Engineer: The target is a COG complex component COG2 C-terminal domain-containing protein from rosids.

Target sequence: MQTFLDGERTSRYLASETKKEILLCAATEITDRYYELASDLVSVSRKTESSLQKIRLSAQRRAGASSDIADNNVSDTDKMCMQLFLDIQEYARNLFALGVEAVNIASYRSLWQCVAPADKQNTIKL

Starting minibinder: MSKEELIRELKKAIDEFFDKFGPDDILFDIPARASSMPDDDFEEYYSRYSRRFRDDFKFLLKLIKALL

Computed backbone of the complex, before any changes:
Amino acid sequence: MQTFLDGERTSRYLASETKKEILLCAATEITDRYYELASDLVSVSRKTESSLQKIRLSAQRRAGASSDIADNNVSDTDKMCMQLFLDIQEYARNLFALGVEAVNIASYRSLWQCVAPADKQNTIKL
Amino acid sequence: MSKEELIRELKKAIDEFFDKFGPDDILFDIPARASSMPDDDFEEYYSRYSRRFRDDFKFLLKLIKALL
Repeated sequence: MQTFLDGERTSRYLASETKKEILLCAATEITDRYYELASDLVSVSRKTESSLQKIRLSAQRRAGASSDIADNNVSDTDKMCMQLFLDIQEYARNLFALGVEAVNIASYRSLWQCVAPADKQNTIKL
Repeated sequence: MSKEELIRELKKAIDEFFDKFGPDDILFDIPARASSMPDDDFEEYYSRYSRRFRDDFKFLLKLIKALL
């Protein structure tokens, strides 16, 4: 009698919890890989900008150019981050549709920190 | 299939997905999108240029859902 009742309820409960565990594991793996790619791109872009700024400053000094104030326009890296910031919000909406809250994934929080503007850092939401 | 076998197969499929499409495809041409973006009104630009979640990510998520 106990085996009959326990077997059916236990199997259904374990299968559902097992499915949730597997889904979170897969989503975490995907998010880890996404963060890797995005952070690499941003890092390379920042280094490239720094190197180009040094080249521009050297050329200005050699040519005697009077433009000595740094360009204050939004950089290409900042534009990349803004596009990625919008992309990861859409990504989080797709995870939510599967029942996964992206904010509970450590690499998603890292991804947010990597690309979100300073004033949006504390607005992490699904 | 056991839980451990399923997790292993999912990780393999995820690795194959990221290997197949490469960074430019996965990140949906971010450098090109950024280079054409104006200095302001980023959300309006994104709205006109935005695409629905890429079919590649949707396919990967559908694959995961189908295995469960």

Analyst: All structures and effects discussed here come from computation, not from experiment.

Engineer: What does L27E do? In the binder's second helix, this leucine rests against target Y34, L37, A38 and L41.

Analyst: It is predicted to be damaging, so the starting design remains the current lead. The glutamate finds no lasting partner, the binder shifts, and its R33 loses a hydrogen bond to target Q83. A charge probably suits this largely nonpolar patch poorly.

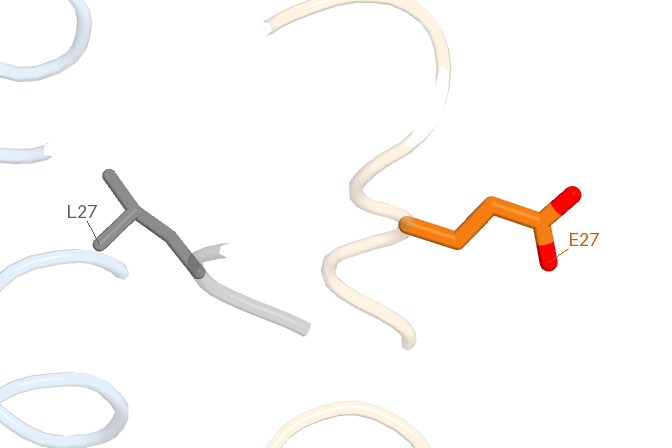
L27E, with the old binder laid onto the new pose; close-ups show the old side chain gray, the new one orange and any target residues blue. Dashes in these pictures mark polar contacts in a single prediction; the discussion ignores those that don't recur across predictions.

Engineer: And P31M, in the same helix, where proline touches target L41 and M80?

Analyst: That mutant comes out far behind in the prediction. It cannot be placed reliably on the target, so contacts offer no explanation. Perhaps the long methionine does not fit where the compact ring does.

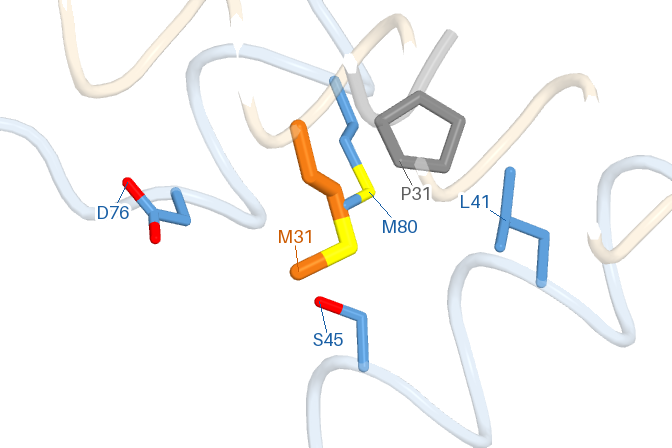
P31M laid onto the earlier pose, with target L41, S45, D76 and M80.

Engineer: In the binder's third helix, F57 leans on target Y34. What about F57I?

Analyst: It is predicted to be advantageous and becomes the current lead. Isoleucine meets target Y91, while binder L27 trades target Y34, L37 and A38 for M80 and L84, and binder P23 reaches target L41. The smaller side chain may let the helices settle more comfortably.

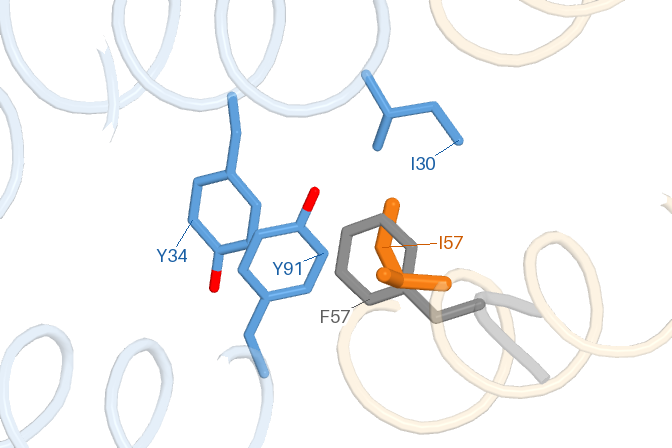
F57I with target I30, Y34 and Y91.

Engineer: With F57I carried forward, how does L61F fare? That leucine, a turn along, contacts target Y91, L95 and L98.

Analyst: It is a poorer predicted binder. The ring keeps those partners and adds target I30 and N94, but the pose moves and binder K11 loses target E29. Extra bulk here probably disturbs the fit elsewhere.

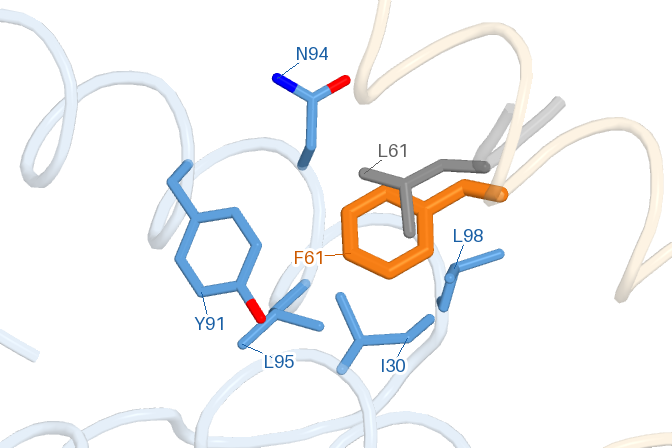
L61F with target I30, Y91, N94, L95 and L98.

Engineer: Binder L27 now lies against target L41, M80, Q83 and L84. What happens with L27Q?

Analyst: It is predicted to be tolerated, leaving the current lead in place. Like glutamate, glutamine holds no consistent contact, so the leucine's packing seems dispensable here. Charge may explain the earlier penalty, although the two substitutions start from different designs.

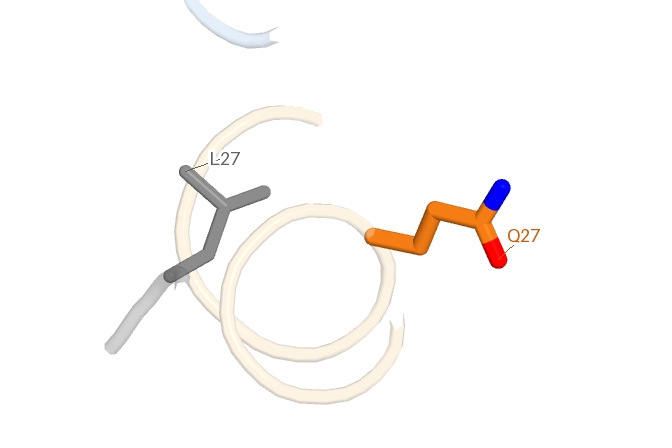
L27Q, with the old binder superimposed on the new pose.

Engineer: What about I14M, in the binder's first helix? Isoleucine sits against target A26, E29 and I30.

Analyst: The predicted effect is strongly negative. Methionine keeps the same neighbours, but binder K11 loses target E29, and the salt bridge from binder D19 to target R33 disappears. The shorter, branched isoleucine may set the spacing those interactions need.

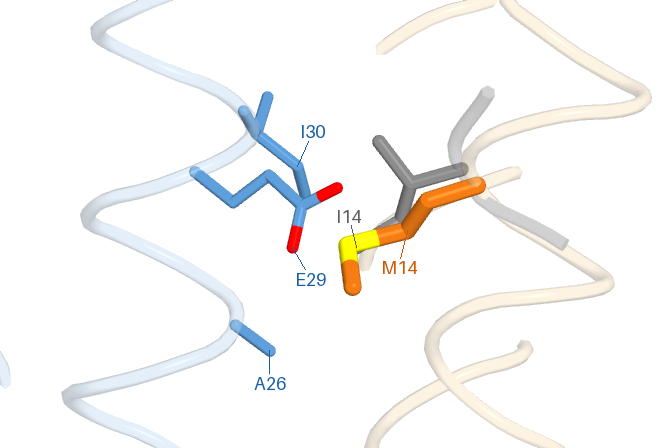
I14M with target A26, E29 and I30.

Engineer: Early in the binder's third helix, F42 touches target K79, M82 and Q83. Does F42L matter?

Analyst: It comes out about level in the prediction and is not kept. Leucine retains only target M82, and the backbone hydrogen bond between binder M37 and target K79 goes, suggesting that the lost contacts contribute little.

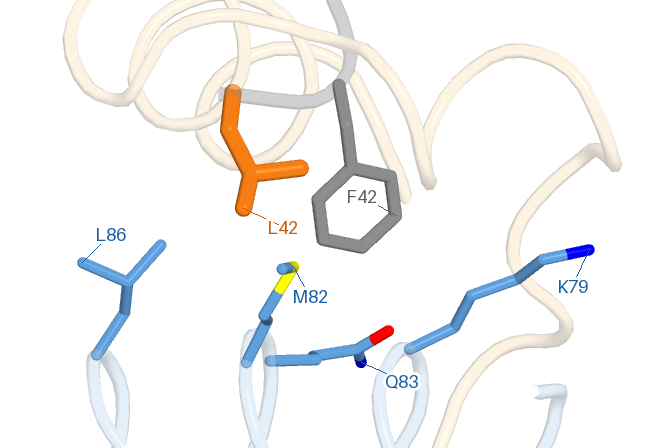
F42L with target K79, M82, Q83 and L86.

Engineer: And L6F, where the first helix's leucine meets target I22?

Analyst: This is a much poorer predicted binder. Phenylalanine keeps target I22 and reaches target F4, but the binder repositions, its P23 losing target L41 and its L27 losing target M80 and L84. Despite new contacts elsewhere, the ring may lever the binder into a less favorable orientation.

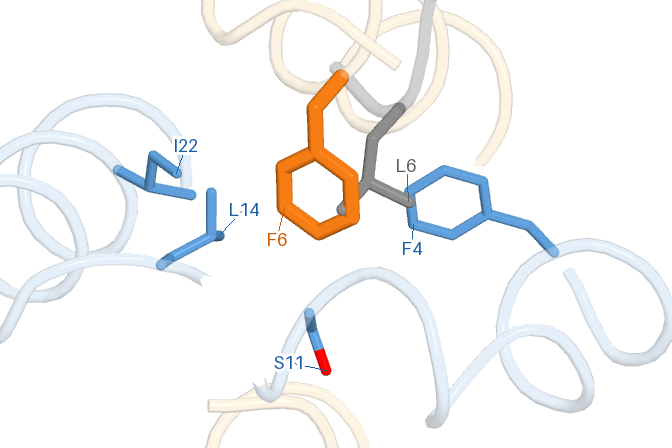
L6F with target F4, S11, L14 and I22.

Engineer: F53, in the binder's third helix, rests on target Y34 and L37. How does F53V compare?

Analyst: The predicted effect is neutral, so the current lead stands. In a shifted pose, valine meets target E90 and Y91, while binder L27 takes over target Y34 and L37. That exchange may compensate for the missing ring.

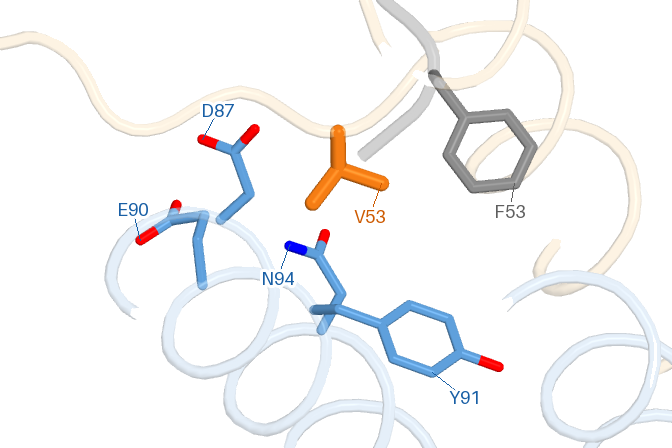
F53V, with the old binder overlaid on the new pose, beside target D87, E90, Y91 and N94.

Engineer: What of Y46L? In the same helix, tyrosine contacts target Q83, L86 and D87, hydrogen-bonding to the last.

Analyst: It is predicted to be tolerated, with no gain to carry forward. Leucine only grazes target Q83, so the hydrogen bond appears unnecessary, perhaps because water can satisfy the aspartate instead.

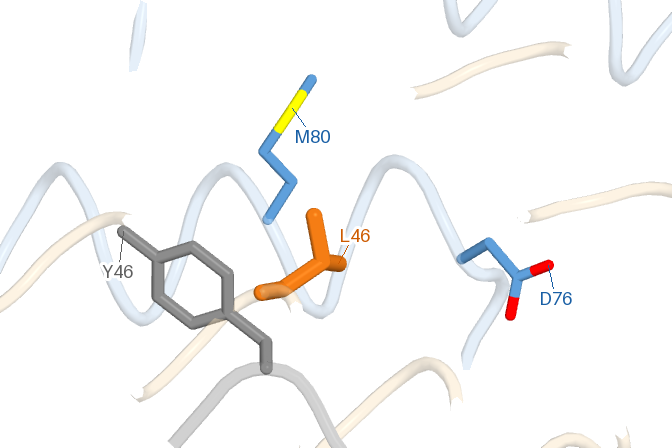
Y46L, with the old binder overlaid on the new pose, beside target D76 and M80.

Engineer: S36, ending the binder's second helix, has no regular target partner. What does S36G do?

Analyst: The prediction hardly changes, and serine stays. Glycine just brushes target D76, consistent with a position at the edge of the interface.

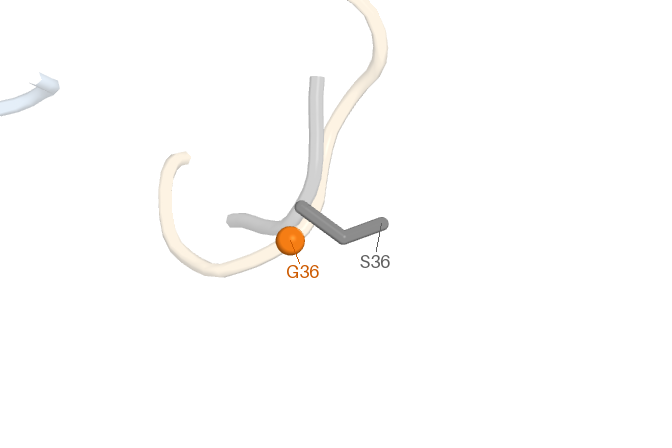
S36G, with the old binder superimposed on the new pose.

Engineer: And F42M, replacing the ring that touches target K79, M82 and Q83?

Analyst: It comes out roughly even with the current lead in the prediction. Methionine keeps only target K79, binder M37 loses its backbone hydrogen bond, and binder I30 gains target M80. As with leucine, an aromatic ring seems optional here.

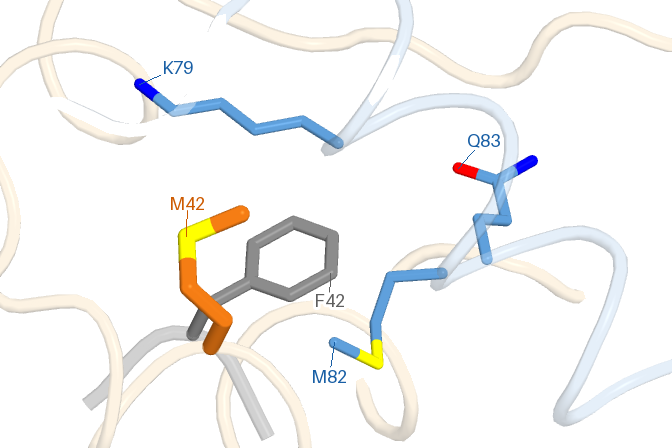
F42M with target K79, M82 and Q83.

Engineer: A34, in the binder's second helix, only skims target K79. What about A34M?

Analyst: The predicted effect is negligible, so alanine remains. Methionine lies against target K79 and forms a backbone hydrogen bond with it, while binder F42 gains target L86. Contacts with a flexible lysine may be worth little.

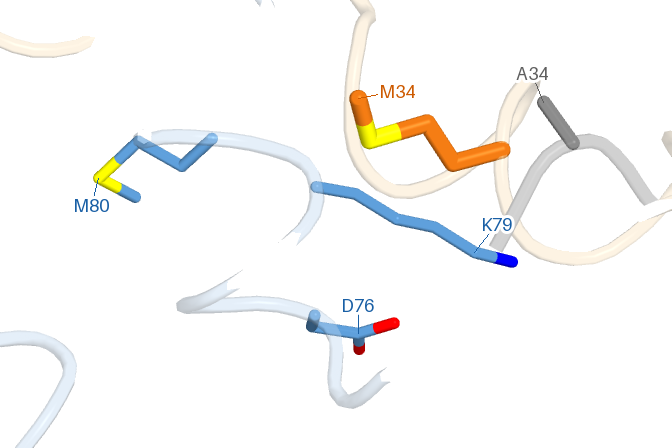
A34M with target D76, K79 and M80.

Engineer: Next door, binder S35 lightly contacts target D76 and K79. How does S35R fare?

Analyst: It is a comparable predicted binder and is not adopted. Arginine makes the same glancing contacts and no salt bridge to target D76, so its charge probably remains mostly in solvent.

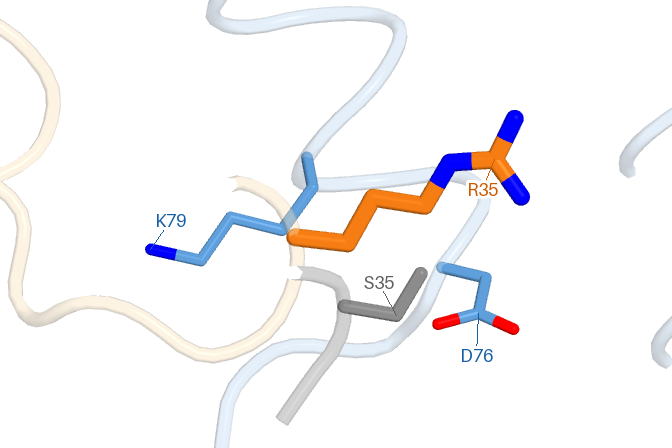
S35R with target D76 and K79.

Engineer: What about M37G, in the following loop? Methionine has that backbone hydrogen bond to target K79.

Analyst: It is predicted to be tolerated, without displacing the current lead. Glycine makes no persistent target contact, again suggesting that this bond is expendable.

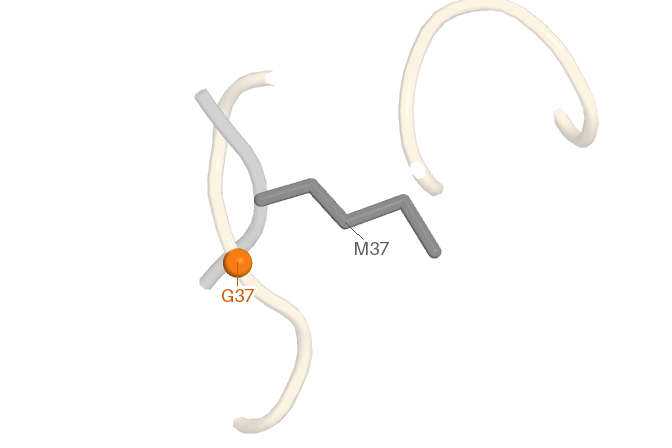
M37G, with the old binder superimposed on the new pose.

Engineer: P23, early in the binder's second helix, touches target L41. What does P23V do?

Analyst: It comes out ahead in the prediction and becomes the current lead. Valine itself has no stable target contact. Binder I30 gains target L41 and binder F42 gains target D76, although binder D39 also approaches that like charge and binder L27 loses target M80 and L84. These contacts do not clearly explain the gain; removing proline's backbone constraint may let the helix reposition.

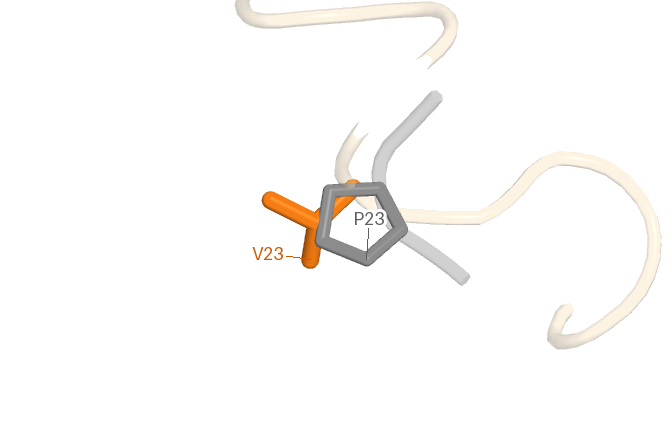
P23V, with the old binder superimposed on the new pose.

Engineer: Which design is best overall?

Analyst: P23V/F57I is a far better predicted binder than the start, with a confidently modelled interface.

Its sequence: MSKEELIRELKKAIDEFFDKFGVDDILFDIPARASSMPDDDFEEYYSRYSRRFRDDIKFLLKLIKALL

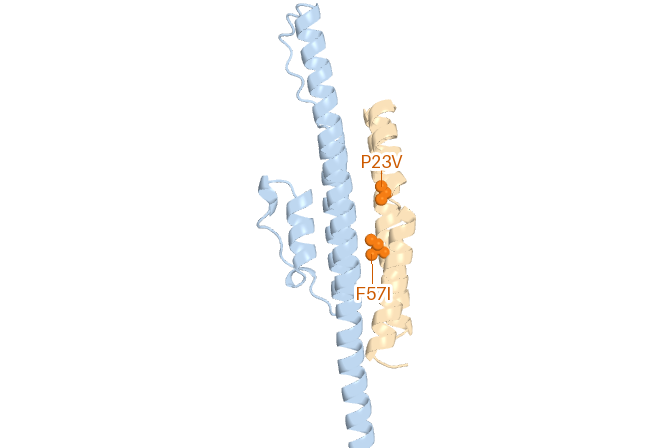
The whole final complex, target pale blue and binder pale orange, with the P23V/F57I side chains as orange spheres.

Engineer: So what does this target want from a binder?

Analyst: The predictions favor nonpolar side chains of closely matched size along the binder's first and third helices. That means leucine at 6 against target I22, isoleucine at 14 against target A26 and I30, isoleucine at 57 against target Y34 and Y91, and leucine at 61 against target I30, Y91, L95 and L98. They also favor valine over proline at binder position 23, apparently indirectly.

Modelled salt bridges flank this core: binder K3 to target E21, binder D15 and D19 to target R33, binder E43 to target K79, and binder R54 to target D87. No substitution tests them directly.

On the binder, the predictions argue against phenylalanine at 6, 57 or 61 and methionine at 14, and, at least in the starting design, against methionine at 31 and glutamate at 27. Positions 34 to 37, 42, 46 and 53 accept the substitutions tried without benefit. Overall, the predictions favor a well-fitted hydrophobic core over bulkier side chains that merely touch more of the target.